Side-chain replacements at an antibody interface with Rof

The target was the transcriptional antiterminator Rof from Xanthomonadaceae: MRTEHEYRPISCDFHDLLEASATQRRTAQFEVRDADGELRTLSARITDIQTRDDGEYALLDRDEEVRLDRIVSIDGARQSDYPD

The starting binder was an antibody Fv: VH: QVQLVESGGGVVRPGRSLRLSCAASGFTVSEYVMNWVRQAPGKGLEWVAYIRINGNSKYYRDSVKGRFTISRDDSKNTLYLQMNSLRTEDTAVYYCARQLRPLFFSPPSDNDSAVWGLGTTVTVSS VL: DIVMTQSPLSLSVTPGEPASISCRSSQSLVYSNGNNYLDWYLQKPGHSPQLLIYLASNRASGVPDRFSGSGSGTEYTLKISRVEAEDVGVYYCMQSVDDTYTFGQGTKLEIK

Predicted structure:
């Protein structure tokens, strides 16, 4: 498996929301778009946000991760509402 | 190219110590959850310890708590298992393993797959 | 510790026929994020273990689609739709929901 969609940076304001969630120590509710375009839900706590050569990633409380451009919403706040 | 090579096994008497090393190549050990898993002769797999990415948290099976310490040295890209107060029931092949890091809702990558070493043998006998 | 119980402990299968291995846990393997923290490993004779299935139902990279995992809560199943000679070895389930991981006792698969 080697196909990756090219990372699309998210807005600074939405990034700030994710950073704030990372500092809160609380489980957040996410809507995430999967590789097939399906909307999926995830309950998790962000423990870190990391920038890599191929994009930005949220590290979750199980050392699992999600790429930031797949996040549609966090606790009801939608990425589309935060244009940069 | 991702590879784990264990070393430091040997034959020792009960009560002695050994330090196992696991040299990694093709990836950075501090970016993955790293495990030690053992297998006594003719027996099944038994998890021993892991070290997590975040906060460098370390977890151990009850039978080795207080005797074994998992650690890593980032400058050498090497995972360690310090085994003190060894007992005959610690006799096993010890595997170093990189735990798979799931990337939720994205296709899995070969570069993030689970990887196991070939193991190193520890024999504790009188 | 969470106890993992596999059934059967040994299995003899005619090539091309299906095989099924079950794994039961003493506690739920569902974490607060909704995922089932149950993995399946294969240890071929003379080799280190290799991951087949993670999070109950996801195939690891390079694992053939004849392998599938299912289940939730405390009961999980690994299925091989058509067994091949290369599938010989010992299969282990493992839970990673808890701070301490535990393996099942293993299921040895042989070809008739």
């Amino acid at each position: 498996m080697r196909t990756e969609h090219e990372y699309r940076p998210i807005s600074c304001d939405f990034h700030d929301l994710l950073e704030a969630s990372a500092t809160q120590r609380r489980t957040a509710q996410f809507e995430v778009r999967d590789a097939d375009g399906e909307l999926r839900t995830l309950s998790a706590r962000i423990t870190d946000i990391q920038t890599r050569d191929d994009g930005e990633y949220a590290l979750l409380d199980r050392d699992e991760e999600v790429r930031l451009d797949r996040i549609v919403s966090i606790d009801g706040a939608r990425q589309s509402d935060y244009p940069d | 190219q991702v590879q784990l090579v264990e070393s430091g096994g040997g034959v020792v008497r009960p009560g002695r110590s050994l330090r196992l090393s696991c040299a990694a190549s093709g990836f950075t050990v501090s970016e993955y959850v790293m495990n030690w898993v053992r297998q006594a002769p003719g027996k099944g797999l038994e998890w021993v310890a892991y070290i997590r990415i975040n906060g460098n948290s370390k977890y151990y099976r009850d039978s080795v708590k207080g005797r074994f310490t998992i650690s890593r040295d980032d400058s050498k890209n090497t995972l360690y298992l310090q085994m003190n107060s060894l007992r005959t029931e610690d006799t096993a092949v010890y595997y170093c393993a990189r735990q798979l890091r799931p990337l939720f809702f994205s296709p899995p990558s070969d570069n993030d797959s689970a990887v196991w070493g070939l193991g190193t043998t520890v024999t504790v006998s009188s | 510790d969470i106890v993992m119980t596999q059934s059967p402990l040994s299995l003899s299968v005619t090539p091309g026929e299906p095989a099924s291995i079950s794994c039961r846990s003493s506690q739920s393997l569902v974490y607060s994020n909704g995922n089932n923290y149950l993995d399946w490993y294969l240890q071929k004779p003379g080799h280190s273990p290799q991951l087949l299935i993670y999070l109950a139902s996801n195939r690891a990279s390079g694992v053939p689609d004849r392998f599938s995992g299912s289940g939730s809560g405390t009961e999980y199943t690994l299925k091989i739709s058509r067994v091949e000679a290369e599938d010989v070895g010992v299969y282990y389930c493992m839970q990673s929901v808890d701070d301490t991981y535990t393996f099942g006792q293993g299921t040895k698969l042989e070809i008739k």

The site centred on target residues Arg62 to Val66, where a charged loop runs into a strand, and extended to target Val32, Ala35 and Leu42. The binder's CDR-H3 loop paired with the backbone of target Glu65, CDR-H2 met target Asp63, and the light chain approached target Arg62 and Glu64. Numbering is sequential along each chain and follows no antibody scheme. All structures and binding outcomes were computed rather than measured. Each design was made from the best so far, the incumbent, and compared with it.

The first design carried heavy-chain P102R. The proline had rested against target Glu64 and formed a main-chain hydrogen bond with target Glu65. The predicted grip tightened greatly, and this design became the incumbent. Arginine kept those contacts and bonded to the backbone of target Arg62, taking over from heavy-chain Arg52, while heavy-chain Glu31 gained a salt bridge to target Arg52. The new bond and a positive charge beside the acidic stretch probably both helped.

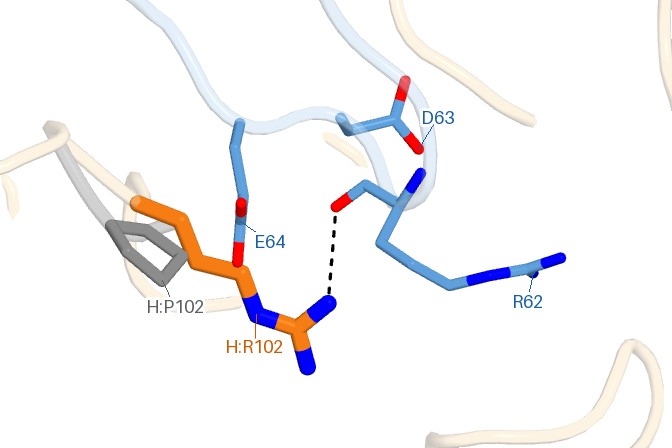
Heavy-chain P102R beside target Arg62, Asp63 and Glu64, with the old side chain gray, the new one orange and target residues blue. In every panel, a dashed line is a polar contact in that particular model; the text counts only contacts that most of the models share.

Heavy-chain E31G removed the glutamate that lay against target Arg52 and paired with its charge. The model returned essentially unaltered binding, and the incumbent stayed. Glycine preserved the main-chain hydrogen bond to that arginine, suggesting that the salt bridge was dispensable.

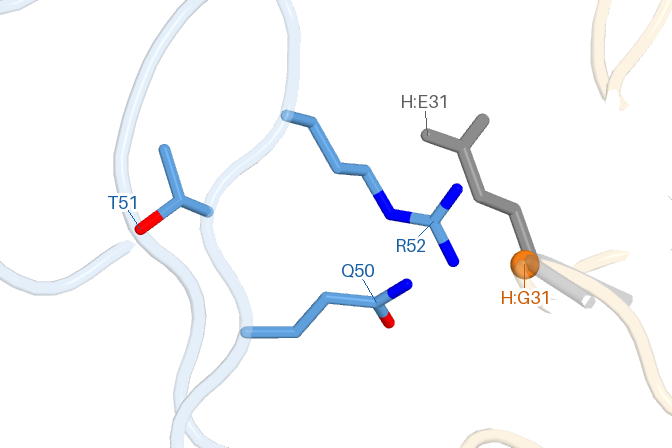
Heavy-chain E31G with target Gln50, Thr51 and Arg52.

The next design combined heavy-chain S106V + light-chain N33Q. The serine had only grazed target Ala35 and Arg70, and the asparagine had hydrogen-bonded to target Glu64. Binding was expected to be stronger than the incumbent's, and both replacements were carried forward. Valine settled against target Glu4 and Arg70, and glutamine against target Leu42. Closer packing may have outweighed the lost hydrogen bonding, although neither replacement was tested alone.

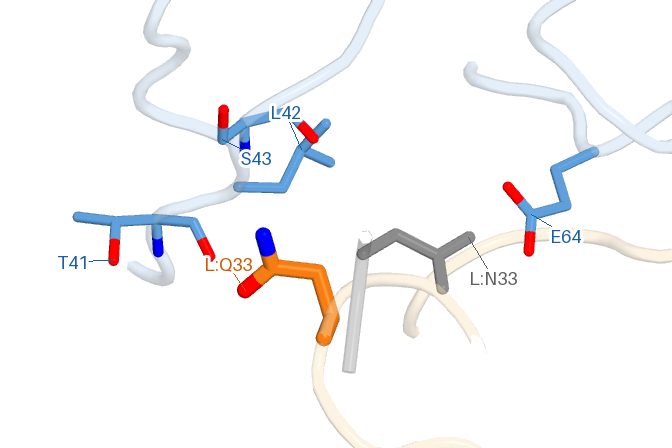
Light-chain N33Q with target Thr41, Leu42, Ser43 and Glu64.

Heavy-chain R102D reversed the charge of the residue that touched target Glu64 and bonded to the backbone of target Arg62. Predicted affinity fell, and arginine was retained. Aspartate lost that bond and placed a negative charge near target Glu64, a likely source of repulsion. Heavy-chain Phe104 also lost its backbone pairing with target Glu65.

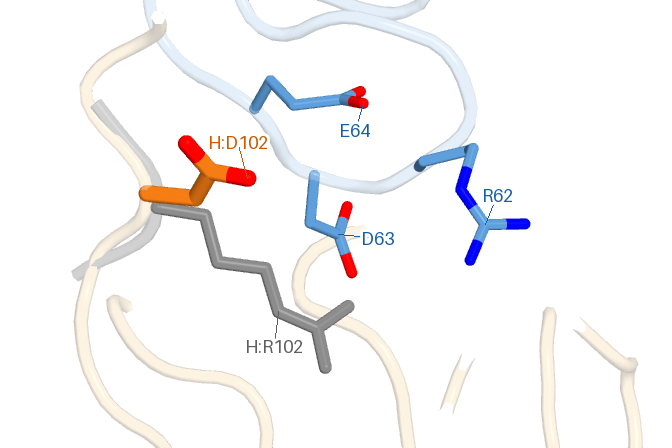
Heavy-chain R102D with target Arg62, Asp63 and Glu64.

Light-chain D99Y replaced an aspartate that formed a salt bridge with target Arg62. Modelled binding was level with that of the incumbent, which stood. Tyrosine leaned on the same arginine, so packing may have compensated for the lost charge pair.

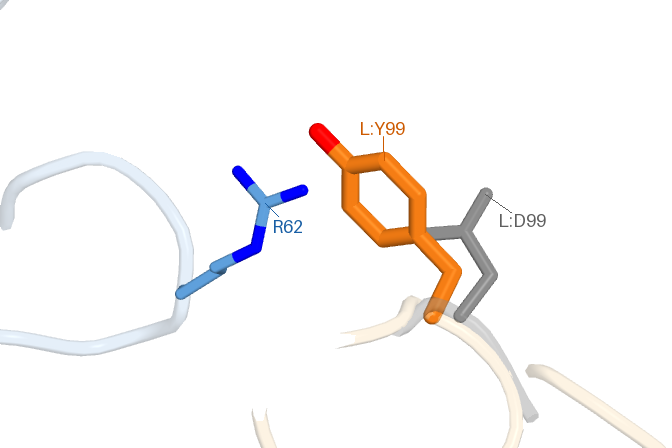
Light-chain D99Y with target Arg62.

Light-chain S32R lengthened a side chain that had hydrogen-bonded to target Glu64. In predicted binding the design was on par with the incumbent, and it was not adopted. Arginine reached target Leu42, Ser43 and Ala44 and formed salt bridges with target Asp61 and Glu64. The richer contacts did not explain the unchanged result.

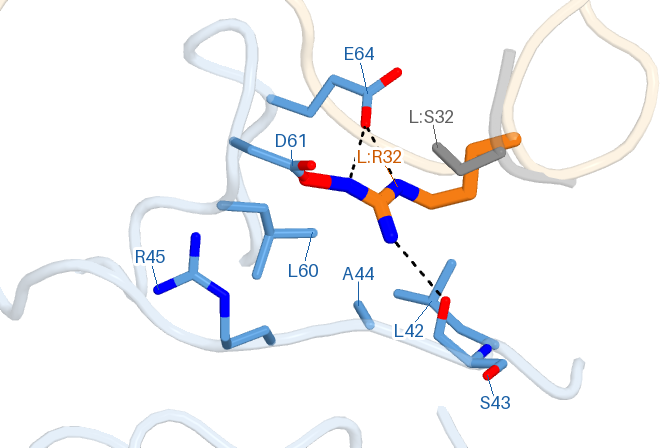
Light-chain S32R with target Leu42, Ser43, Ala44, Asp61 and Glu64.

Heavy-chain R101K + R102K exchanged neighbouring arginines. The former had touched target Arg52 and Tyr57 and formed a salt bridge with target Glu65; the latter had bonded to the backbone of target Arg62. The computed grip loosened greatly, and the pair was discarded. Heavy-chain Lys101 kept the salt bridge but shifted its packing to target Glu65, while heavy-chain Lys102 lost the bond to target Arg62. Positive charge alone was apparently insufficient.

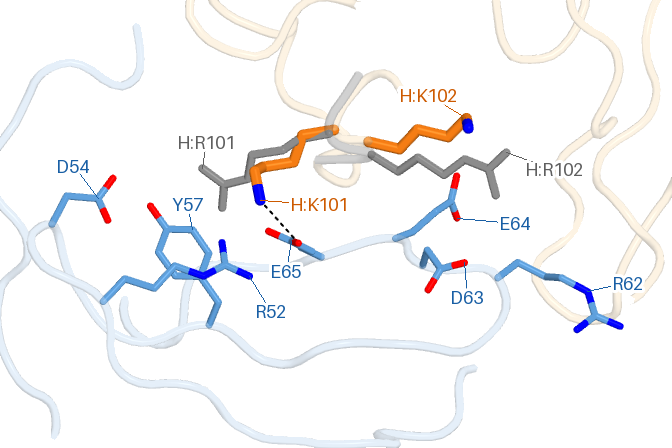
Heavy-chain R101K + R102K with target Arg52, Tyr57, Arg62, Glu64 and Glu65.

Heavy-chain R101K was then made alone, again replacing the arginine beside target Arg52, Tyr57 and Glu65. The model indicated impaired binding, and the incumbent remained. Lysine again kept the salt bridge but no longer lay against target Arg52 or Tyr57, which may suit a flat guanidinium group better. The loss was smaller than for the pair, implying that heavy-chain R102K had carried its own cost.

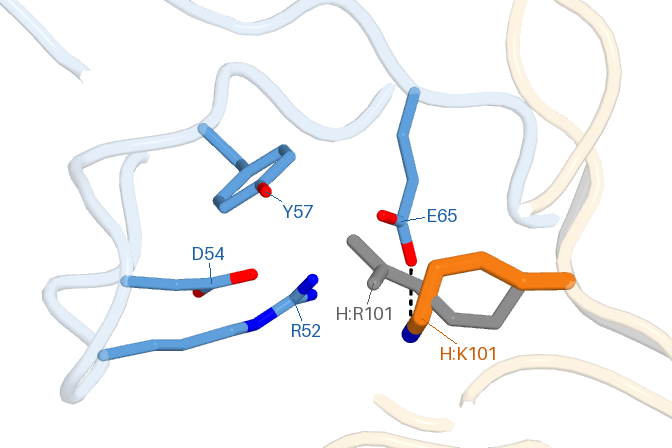
Heavy-chain R101K with target Arg52, Asp54, Tyr57 and Glu65.

In heavy-chain I53M + F105R, the original isoleucine had touched target Leu59 and Asp63, and the phenylalanine target Val32, Asp34, Arg40 and Leu42. Binding was expected to be similar to the incumbent's, and neither replacement was kept. Methionine additionally reached target Glu65. Arginine held on to target Asp34 but sat near the like charge of target Arg40, while heavy-chain Phe104 moved onto target Val32 and Arg40. Gains and losses may have cancelled.

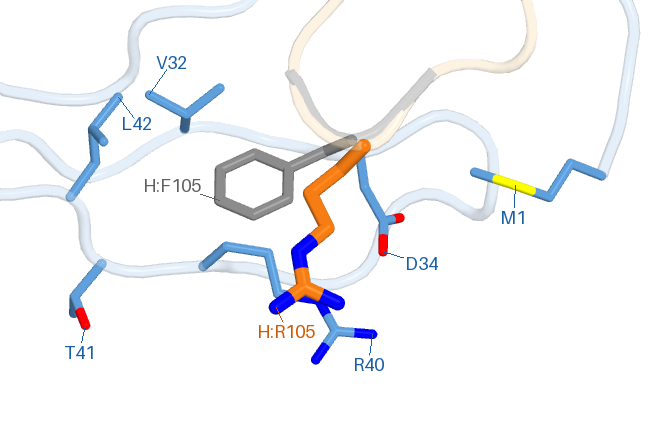
Heavy-chain F105R with target Val32, Asp34, Arg40 and Leu42.

Light-chain V97D altered a residue whose backbone hydrogen-bonded to target Arg62. Predicted affinity was flat, and valine stayed. Aspartate kept the bond and added a salt bridge, perhaps of little value because light-chain Asp99 already paired with that arginine.

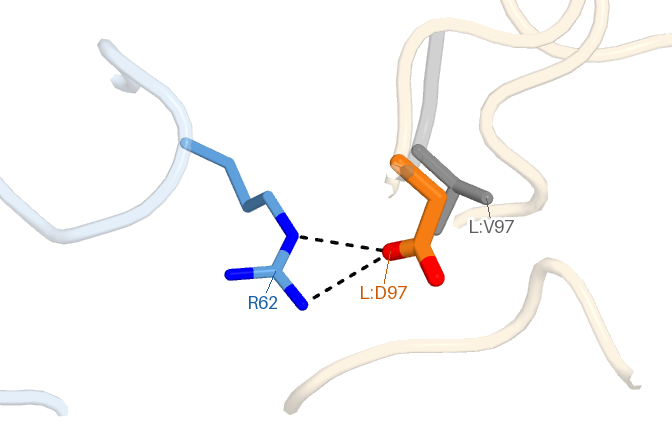
Light-chain V97D with target Arg62.

Heavy-chain F104L shortened a side chain lying among target Leu42, Leu60, Glu64 and Val66. Modelled binding rose, and the design became the incumbent. Leucine gave up target Leu60 but kept the other contacts and the backbone pairing with target Glu65, and heavy-chain Arg102 now touched target Asp63. The smaller hydrophobic group may have let the loop seat more comfortably.

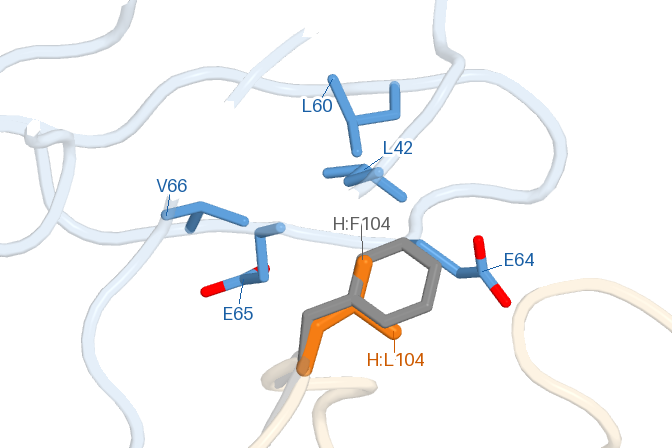
Heavy-chain F104L with target Leu42, Leu60, Glu64, Glu65 and Val66.

Heavy-chain R102P restored the starting proline in place of the arginine that now spanned target Arg62 to Glu65. In predicted binding this design was inferior to the incumbent, and it was set aside. Proline retained target Glu64 and Glu65 but lost Arg62 and Asp63, supporting the inference that arginine's reach into the target loop mattered.

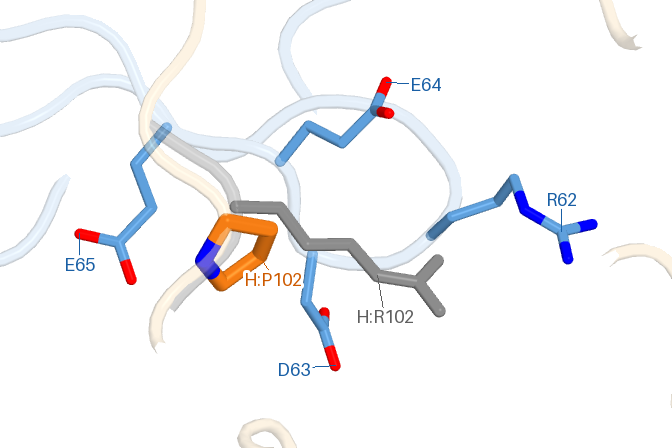
Heavy-chain R102P with target Arg62, Asp63, Glu64 and Glu65.

Heavy-chain R102Y put an aromatic ring at the same position along target Arg62 to Glu65. The modelled grip became far looser, and arginine was again retained. Only the main-chain bond to target Glu65 survived at this position, suggesting that the rigid, uncharged ring fitted the acidic surface poorly.

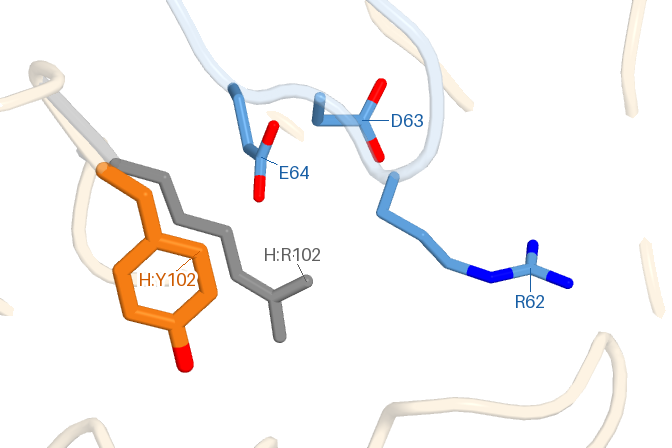
Heavy-chain R102Y with target Arg62, Asp63 and Glu64.

Light-chain Y31H changed a ring that rested on target Arg62 and Glu64. The model reported much the same binding, leaving the incumbent in place. Histidine still touched the arginine and hydrogen-bonded to target Asp61 and Glu64, apparently an even trade of packing for polar contacts.

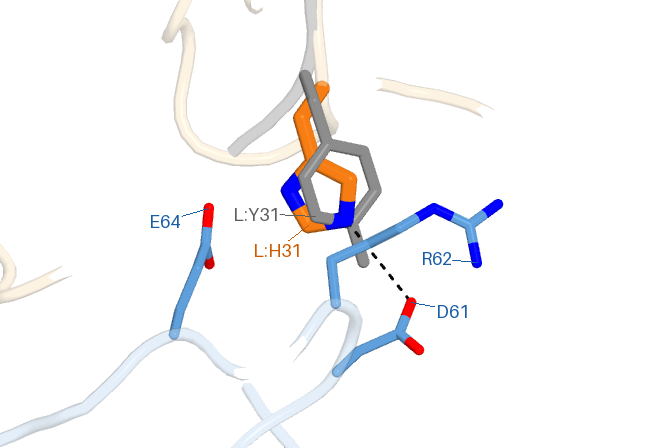
Light-chain Y31H with target Asp61, Arg62 and Glu64.

Heavy-chain G55E added a side chain where glycine had made no consistent contact. Binding was expected to match the incumbent's, and glycine was kept. Glutamate merely brushed target Arg25, probably too peripheral a contact to matter.

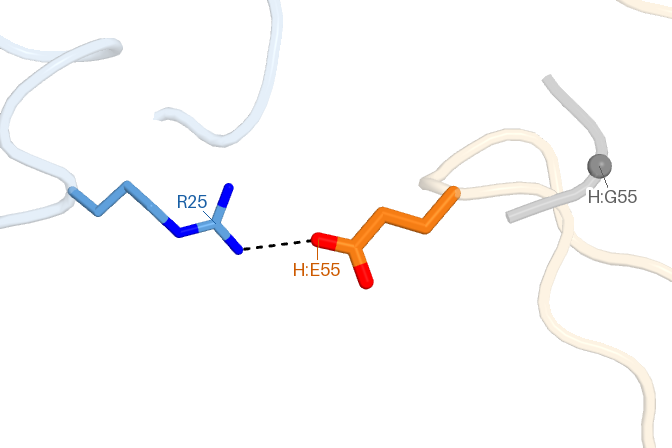
Heavy-chain G55E near target Arg25, with the old binder superimposed on the new pose.

Light-chain Y31W enlarged the ring lying against target Arg62 and Glu64. Computed affinity held roughly steady, and the incumbent stood. Tryptophan touched only the arginine, and light-chain Ser32 lost its bond to target Glu64. The position seemed to tolerate different rings beside target Arg62.

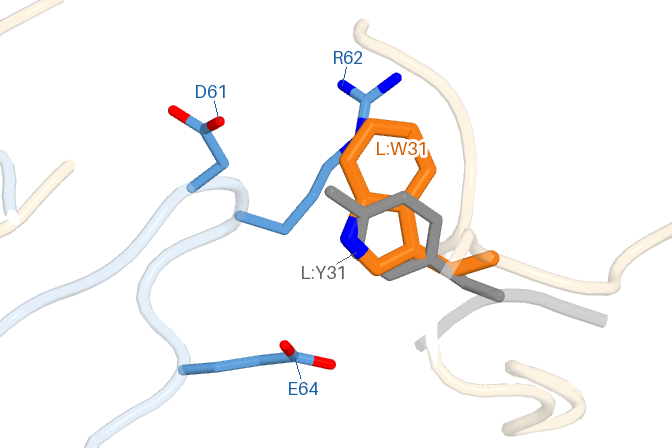
Light-chain Y31W with target Asp61, Arg62 and Glu64.

Light-chain V97D was repeated on the incumbent carrying heavy-chain Leu104, in which the valine backbone still bonded to target Arg62. Predicted binding was again level, and the replacement was not kept. Aspartate formed a salt bridge with that arginine, but the backbone bond and the bridge from light-chain Asp99 disappeared, suggesting that one acidic partner had simply displaced another.

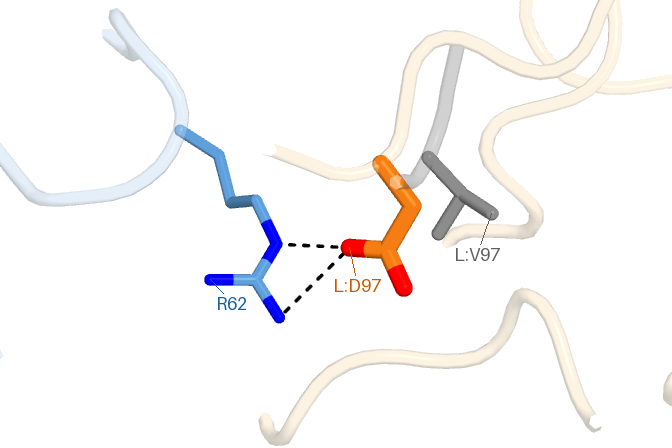
Light-chain V97D beside target Arg62.

The best design overall thus carried heavy-chain P102R + F104L + S106V and light-chain N33Q. It was predicted to bind far better than the start, with a confidently modelled interface. Its sequence was: VH: QVQLVESGGGVVRPGRSLRLSCAASGFTVSEYVMNWVRQAPGKGLEWVAYIRINGNSKYYRDSVKGRFTISRDDSKNTLYLQMNSLRTEDTAVYYCARQLRRLLFVPPSDNDSAVWGLGTTVTVSS VL: DIVMTQSPLSLSVTPGEPASISCRSSQSLVYSQGNNYLDWYLQKPGHSPQLLIYLASNRASGVPDRFSGSGSGTEYTLKISRVEAEDVGVYYCMQSVDDTYTFGQGTKLEIK

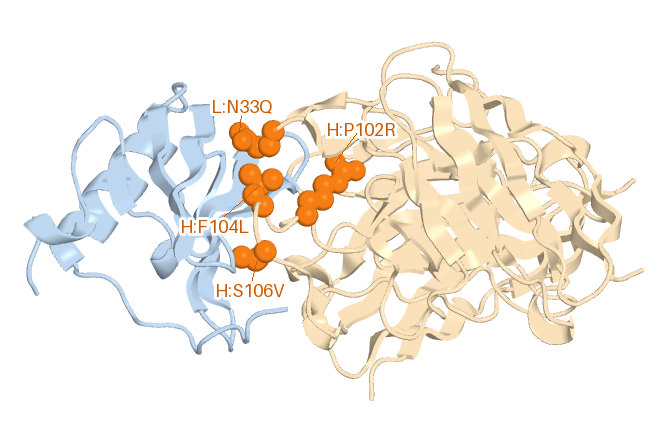
The whole final complex, with the target pale blue, the binder pale orange and side chains that differ from the start as orange spheres.

Taken together, the predictions favored a CDR-H3 paired with the backbone of target Glu65, with arginine at heavy-chain positions 101 and 102. Lysine was a poorer choice at 101 and apparently at 102, where proline, aspartate and especially tyrosine were also disfavored. Leucine was preferred to phenylalanine at heavy-chain 104, against target Leu42 and Val66, while heavy-chain Val106 and light-chain Gln33 were supported only as a pair. Heavy-chain Leu103 on target Tyr57 and heavy-chain Arg52 on target Asp63 also contributed contacts but were never varied. Light-chain position 31 accepted each ring tried, and further salt bridges from the light chain brought no predicted gain. Above all, the models favored arginine along the target's acidic stretch, with a compact hydrophobic side chain on the adjoining nonpolar patch.